# Nanobody variants against a cyanobacterial LuxR-family regulator

The target was a putative LuxR-family transcriptional regulator from Cyanophyceae.

Target sequence: MAQPGPAFPGPSPAFSPGVSAAGTPPVATPAEARVLGLVCRGHSNRDIATALVVSVRTVESHISSLLAKTGCRNRTQLLIWALSAE

Starting nanobody, numbered sequentially rather than by an antibody scheme: QVQLQESGGGLVQPGGSLRLSCAASGFTSDGYIDSWVRQAPGEGREWVSDIYSGRGIIFYADSVKGRFTIARDNVKNTLYLLMDSLKSDDTAVYYCARFELQLGEGVTVREHWGQGTQVTVSS

This is the structural model for those sequences.
Amino acid sequence: MAQPGPAFPGPSPAFSPGVSAAGTPPVATPAEARVLGLVCRGHSNRDIATALVVSVRTVESHISSLLAKTGCRNRTQLLIWALSAE
Amino acid sequence: QVQLQESGGGLVQPGGSLRLSCAASGFTSDGYIDSWVRQAPGEGREWVSDIYSGRGIIFYADSVKGRFTIARDNVKNTLYLLMDSLKSDDTAVYYCARFELQLGEGVTVREHWGQGTQVTVSS
């Protein structure tokens, strides 16, 4: 049983000199980065849609793109991938 | 007994600089997001910046991009916000927060907040 619930919104991606470049995925778009932050805070797709003032379908599209870019199978794996150290 | 303790707030003139610190103690997870969130008088909370413990991911709100820098010293377990080119619109209470991965009885994310530190940008 891998995944619980939710947290809340993140801003656009930015460079960080204090962290390993090997931990940085292929560039997420600003919209994808906002969605990733909310997923990692445990928000549902509906909560994310409300917070970003977009449709649930748009949130689903962003999550699908993130799954493809990271090689994750599902939202739960994406959350673990994002928060875990390599 | 987990704790986030902010410091470094104060009064500064427009165009000035300030460094906020947030010392974290008592946490048991290596997986987390550290965030700076601010709340100006009469406004809702605005997420300023995030830094992930792994993966090298950092985010900035458009309102602070290019002026603020988030940084983390993992040895001291201390989060920083370096604020340059401060404007009156940056006046707010600044909170640090940690969204911590918990792998105990399943997978959860727990949120923790500091008490806030006041930043006032005024001539």

Every structure and outcome here is a model's prediction, not an experimental measurement.

## Trial 1: D30S and R55Y

Versus the starting sequence, D30S with R55Y was predicted to bind worse. Binder D30 in CDR1 had only grazed target L83, whereas binder R55 in CDR2 had hydrogen-bonded to the target's W81 backbone and rested against its W81, A82 and E86. The variant could not be placed with confidence. Losing the arginine seemed the likelier cause, but the mutations were not separated.

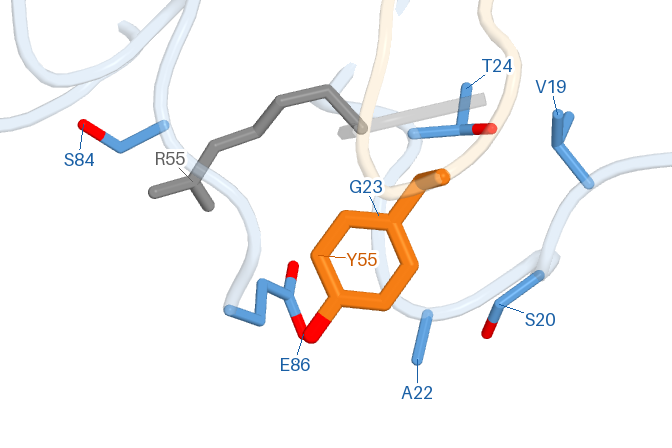
R55Y laid onto the parent's pose, with the old side chain gray, the new one orange and target residues, including V19, S84 and E86, blue. These views use one predicted model apiece and draw its polar contacts as dashes; only those that persist from model to model count as bonds in the text.

## Trial 2: R55W

This binder carried R55W alone and was predicted to underperform the parent sequence. No reliable pose emerged. Tryptophan offers a broad surface but lacks arginine's charge and flexibility, which may be what suited binder position 55 to the target's W81 backbone and acidic E86.

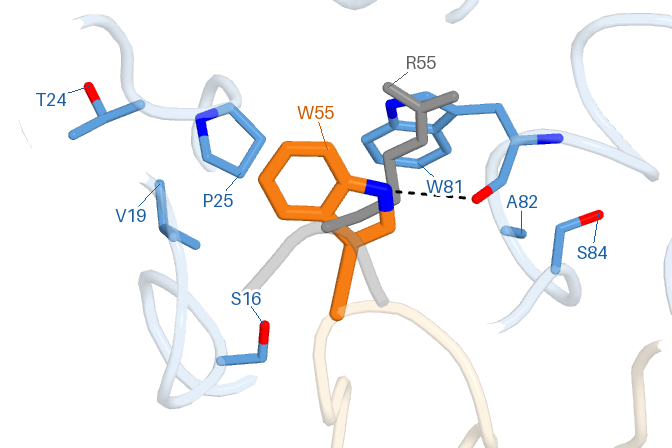
R55W with nearby target residues, including V19, W81, A82 and S84.

## Trial 3: D50Y and L101Y

With D50Y and L101Y in place, the binder fell below the parent sequence in predicted binding. Binder D50 in CDR2 had formed a salt bridge with target R41, and binder L101 in CDR3 had lain against target L83. The mutations removed the charge at one site and added bulk at the other. Either could have hurt, and the pose was too uncertain to tell which.

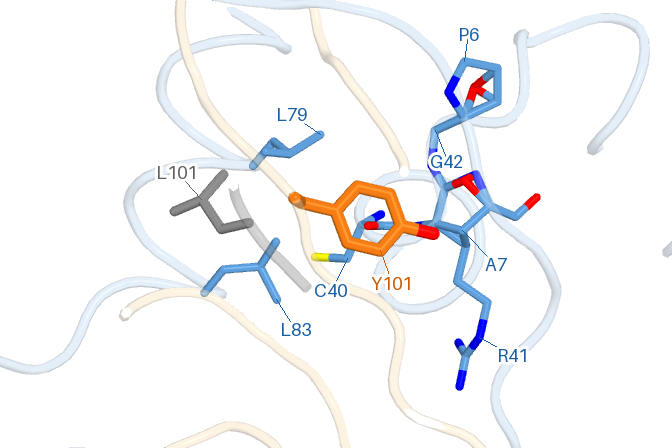
L101Y laid onto the parent's pose, near target C40, R41, L79 and L83.

## Trial 4: I57L

Once I57L was introduced, binding was expected to increase relative to the parent sequence. This CDR2 isoleucine had brushed target V19, L36 and W81, and leucine kept only faint contact with the latter two. The pose moved, separating binder R55 from target A82 and binder V109 from target L79. These contacts did not explain the gain. I57L was carried forward.

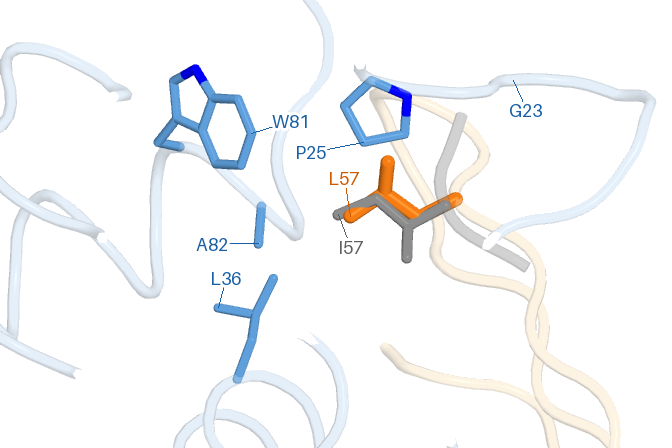
I57L near target L36, W81 and A82, with the old binder laid onto the new pose.

## Trial 5: L57Y and F59Y

For L57Y with F59Y, both in CDR2, the predicted effect on binding was strongly unfavorable. Binder position 57 left target L36 and W81 for P25, while binder position 59 moved from target A33 to R34. In the altered pose, binder W47, V107 and V109 met target R41, I80 and L79, respectively, but binder I33 lost target C40. The larger side chains may have forced a poorer fit, though neither could be blamed alone.

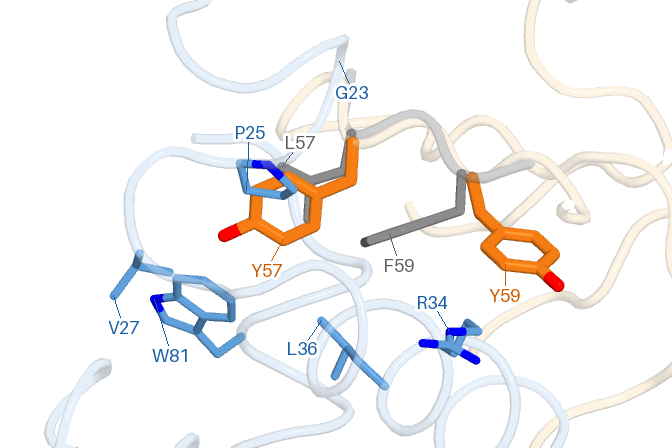
L57Y and F59Y near target P25, R34, L36 and W81, with the old binder laid onto the new pose.

## Trial 6: G56D

Versus the parent sequence, G56D was predicted to bind far worse. Binder G56 in CDR2 had made only marginal contact with target A22, and the variant had no dependable pose. Glycine allows backbone shapes that other residues resist, so aspartate may have strained the loop or brought a charge where it could not be accommodated.

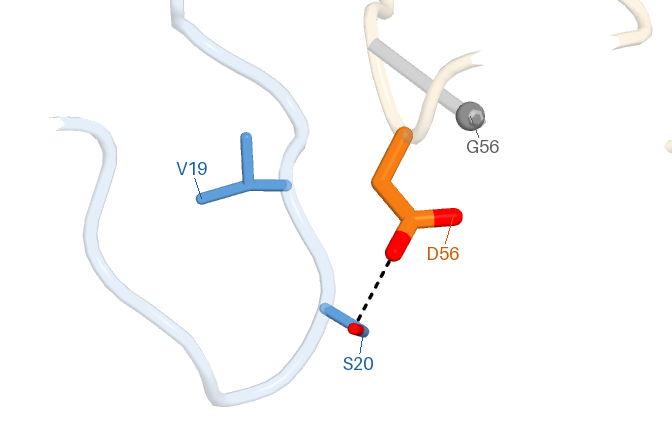
G56D beside target V19 and S20.

## Trial 7: Y32H and F99Y

The binder carrying Y32H and F99Y outperformed the parent sequence in modelled binding. Binder position 32 in CDR1 still skimmed target L83, and binder position 99 in CDR3 still lay against target R41. Binder R55 also regained target A82. Tyrosine keeps an aromatic face for the arginine and adds a polar hydroxyl, which might have helped, but this trial alone could not assign credit. Both mutations were carried forward.

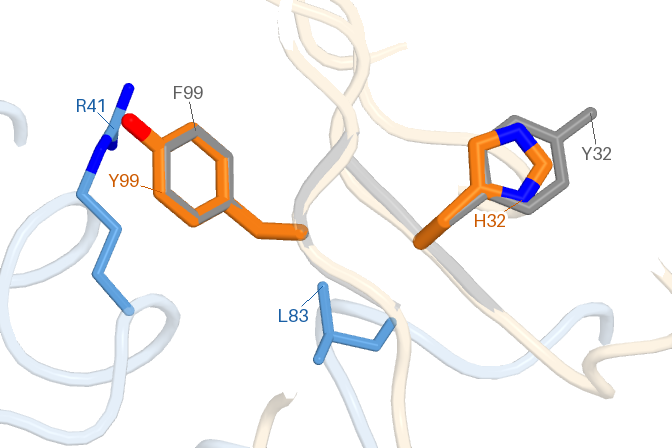
Y32H and F99Y with target R41 and L83, the old binder laid onto the new pose.

## Trial 8: L57D

With L57D in place, the binder was predicted to underperform the parent sequence. Leucine had lightly touched target L36, whereas aspartate found no lasting partner. The binder shifted, and its R55 lost target A82. A short, charged side chain probably suited this nonpolar patch poorly.

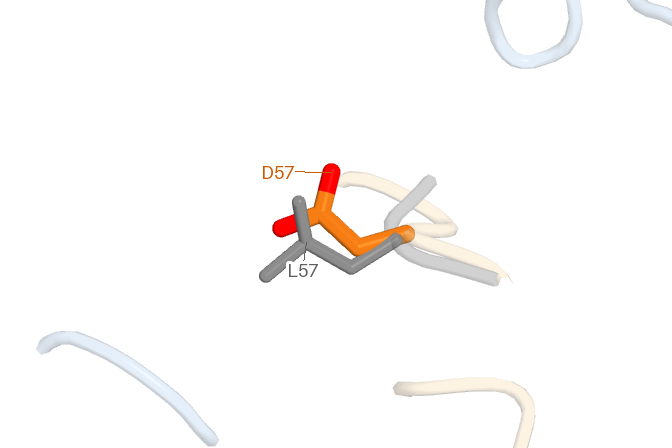
L57D with the old binder laid onto the new pose and no target residue close enough to draw.

## Trial 9: I33S and Y99F

Once I33S and Y99F were introduced, binding was expected to fall far below that of the parent sequence. Binder I33 in CDR1 had nestled against target C40 and L83, which the smaller, polar serine scarcely reached. Binder F99 stayed against target R41.

As the pose changed, binder Y52 lost target A82, and binder S53 lost its hydrogen bond to the target's L83 backbone. New contacts did not compensate: a backbone hydrogen bond between binder H32 and target L83, binder W47 against target R41, and a salt bridge between binder D62 and target R34. Lost hydrophobic contact at binder position 33 was a plausible cause, though it was not isolated here.

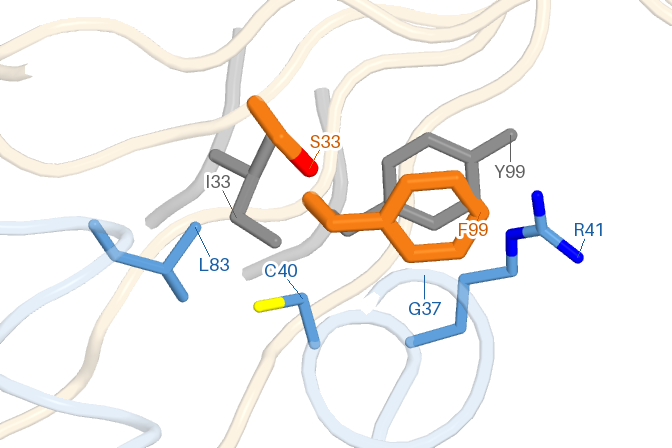
I33S and Y99F with target G37, C40, R41 and L83.

## Trial 10: G54T

For G54T, the computed verdict on binding was unfavorable. This CDR2 glycine had sat at the fringe of target L83, S84 and A85. Threonine hydrogen-bonded to the target's L83 backbone and pressed against its S84 and A85. However, the binder moved, its S53 lost the bond to that same backbone, and its Y52 left target C40. The new contacts seem to have displaced more useful ones.

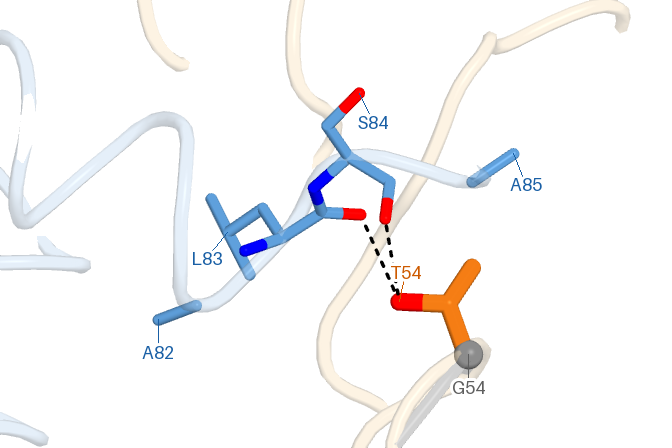
G54T near target L83, S84 and A85, with the old binder laid onto the new pose.

## Trial 11: L57M

Versus the parent sequence, L57M was predicted to bind about equally well. Where leucine had just reached target L36, the longer, flexible methionine settled against target L36, W81 and A82. Binder W47 gained target F8, while binder R55 lost target A82. The patch appeared to accept another nonpolar side chain without rewarding the fuller contact, and leucine was retained.

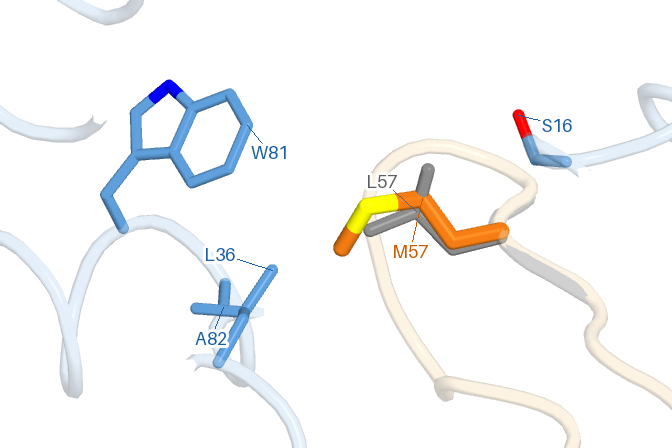
L57M near target L36, W81 and A82, with the old binder laid onto the new pose.

## Trial 12: Y99F

This binder carried Y99F alone and was predicted to underperform the parent sequence. Both rings lay against target R41, although the pose changed. The hydroxyl therefore seemed useful in this background, but no specific hydrogen bond accounted for it. The setback was smaller than in trial 9, suggesting that I33S had done harm of its own.

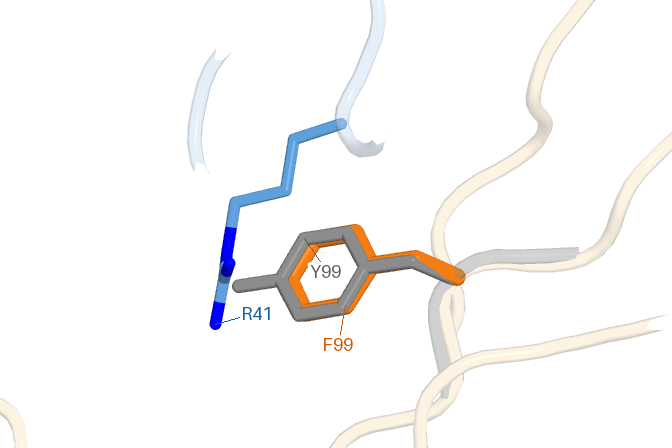
Y99F beside target R41, with the old binder laid onto the new pose.

## Trial 13: Y52A

With Y52A in place, the binder trailed the parent sequence in predicted binding. The CDR2 tyrosine had covered target C40, A82 and L83, while alanine only grazed the last two. The binder resettled with its I33 and W47 against target R41 and its L57 against target A82. Those contacts apparently could not replace a broad ring over a largely nonpolar surface.

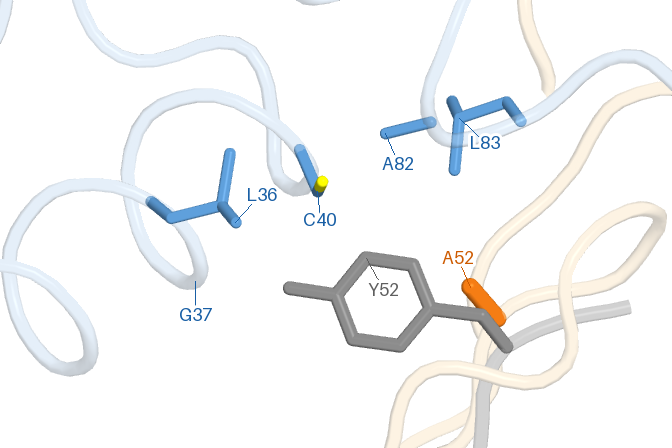
Y52A with target L36, G37, C40, A82 and L83.

## Trial 14: D30Y

Once D30Y was introduced, binding was expected to stay about level with the parent sequence. Aspartate and tyrosine alike made only glancing contact with target L83 and S84. Tolerance of such different side chains suggested that binder position 30 lay at the edge of the interface. The aspartate was kept.

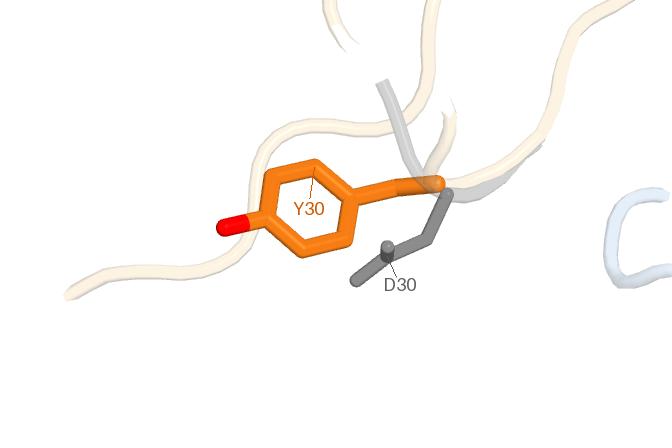
D30Y with the old binder laid onto the new pose and no target residue near enough to draw.

## Trial 15: G31R

For G31R, the predicted effect on binding was favorable. This CDR1 glycine had hardly reached target L83, whereas arginine lay along it and hydrogen-bonded to target S84. In the adjusted pose, binder R55 bonded to the target's S84 backbone through both its side chain and its own backbone, although binder I33 lost target L83. Arginine's nonpolar stem and polar tip plausibly matched the neighboring leucine and serine. G31R was carried forward.

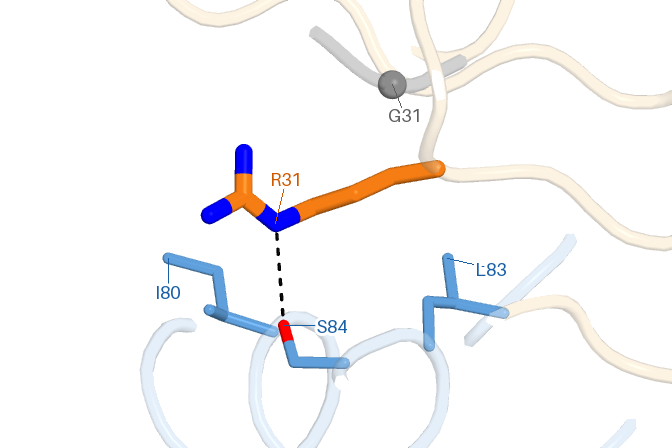
G31R with target I80, L83 and S84.

## Trial 16: D50T

Versus the parent sequence, D50T was predicted to bind far worse. Neutral threonine could not preserve the salt bridge between binder D50 and target R41, and no trustworthy pose was found. This single mutation pointed to the charge pair as an anchor, consistent with trial 3, where tyrosine had replaced the same aspartate.

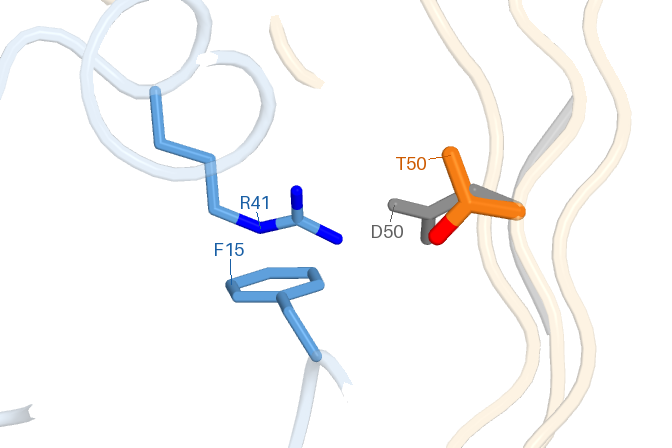
D50T laid onto the parent's pose, near target F15 and R41.

## Trial 17: R31I

The binder carrying R31I underperformed the parent sequence in modelled binding. Isoleucine kept contact with target L83 but could not hydrogen-bond to target S84. As the pose moved, binder R55 lost its bonds to target S84, and binder V109 left target G42. Binder I33 gained target R41 and L83, and binder G54 formed a backbone hydrogen bond with target L83, without making up the difference. Arginine's polar tip therefore seemed to matter.

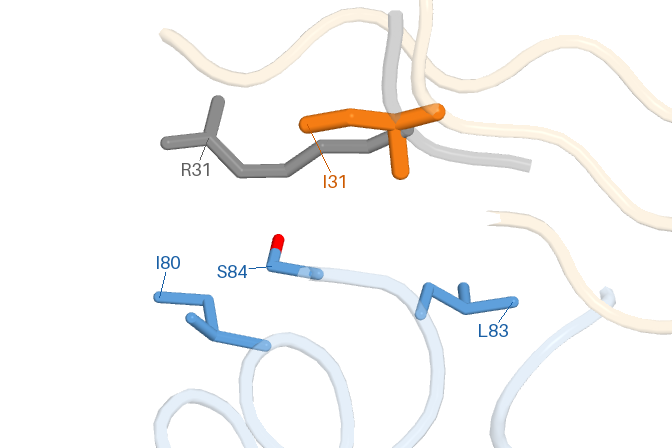
R31I with target I80, L83 and S84.

## Trial 18: Y99F

With Y99F in place, now alongside R31, the binder roughly matched the parent sequence in predicted binding. The ring remained against target R41 despite a change in pose. Set beside trial 12, this suggested that the hydroxyl's value depended on the background, perhaps mattering less once the binder was secured at target S84. Tyrosine was retained.

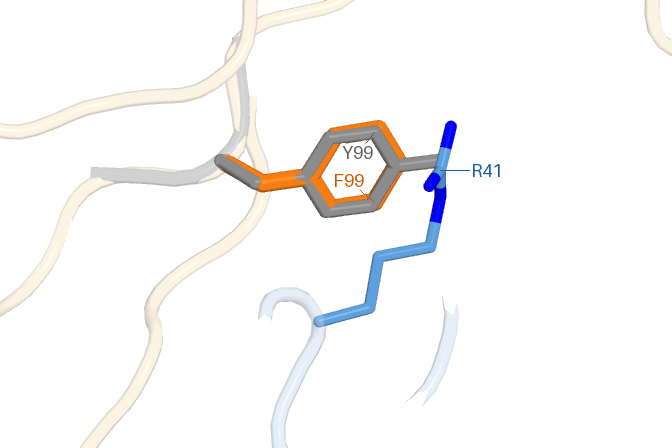
Y99F next to target R41, with the old binder laid onto the new pose.

## Trial 19: I33L

Once I33L was introduced, binding was expected to remain close to that of the parent sequence. Isoleucine had rested against target C40, while leucine spread light contacts across target G37, C40, R41 and L83. Binder L101 gained target I80 and binder V109 gained target L79, but the backbone of binder R55 lost its bond to target S84. A similarly sized hydrophobic residue appeared acceptable here, and isoleucine was kept.

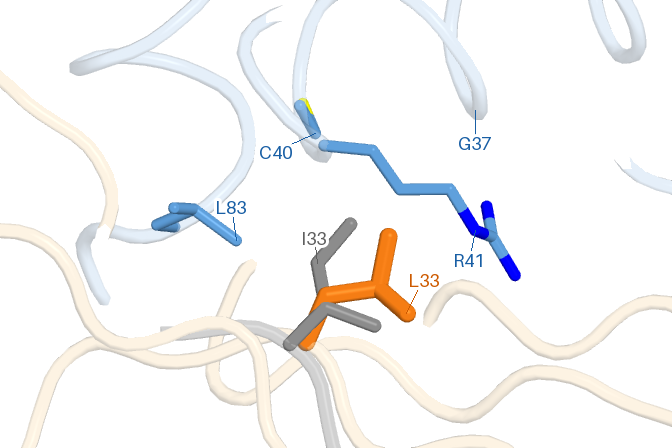
I33L with target G37, C40, R41 and L83.

## The best design

The best design came from trial 15 and carried G31R, Y32H, I57L and F99Y. It was predicted to bind far better than the start, and its interface was modelled with confidence.

Final sequence: QVQLQESGGGLVQPGGSLRLSCAASGFTSDRHIDSWVRQAPGEGREWVSDIYSGRGLIFYADSVKGRFTIARDNVKNTLYLLMDSLKSDDTAVYYCARYELQLGEGVTVREHWGQGTQVTVSS

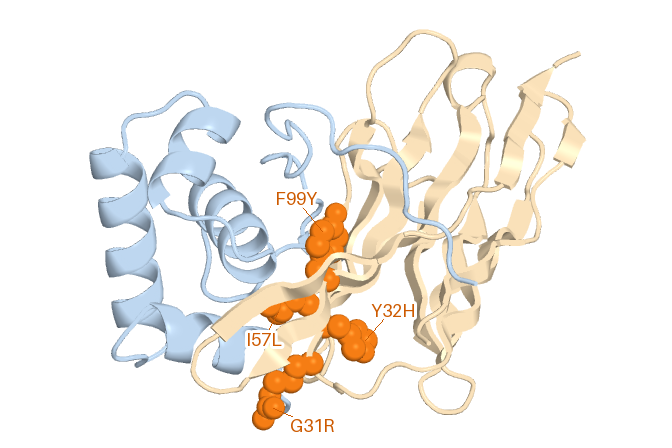
The whole final complex, with the target pale blue, the binder pale orange and the side chains that differ from the start as orange spheres.

## What this target wants from a binder

The predictions favored an acidic partner for target R41, supplied by binder D50, with an aromatic ring at binder position 99 against the same arginine. Tyrosine there equalled or bettered phenylalanine, depending on the background. Over the nonpolar surface around target C40, A82 and L83, they favored a broad ring at binder position 52 and isoleucine or leucine at 33. At binder position 57, near target L36, leucine and methionine fared best.

Along target W81 to E86, the predictions favored hydrogen-bond donors. Binder R31 reached target S84, binder S53 held the target's L83 backbone, and binder R55 bonded to the backbones of target W81 and S84 while forming a salt bridge with target E86. The final model also placed binder L101 and L103 over target L79, I80 and L83, and the binder's framework against the target's N-terminal loop, though no trial isolated their contributions.

The predictions argued against removing the binder's charge at 50, shrinking 33 or 52, putting an aromatic residue at 55, or placing aspartate at 56 or 57. Paired tyrosines at 57 and 59 also fared badly, and glycine beat the one alternative tried at each of 54 and 56. Added contact alone was a poor guide: the favored designs kept the salt bridge to target R41 and the cover over target C40 while extending hydrogen bonds around target S84.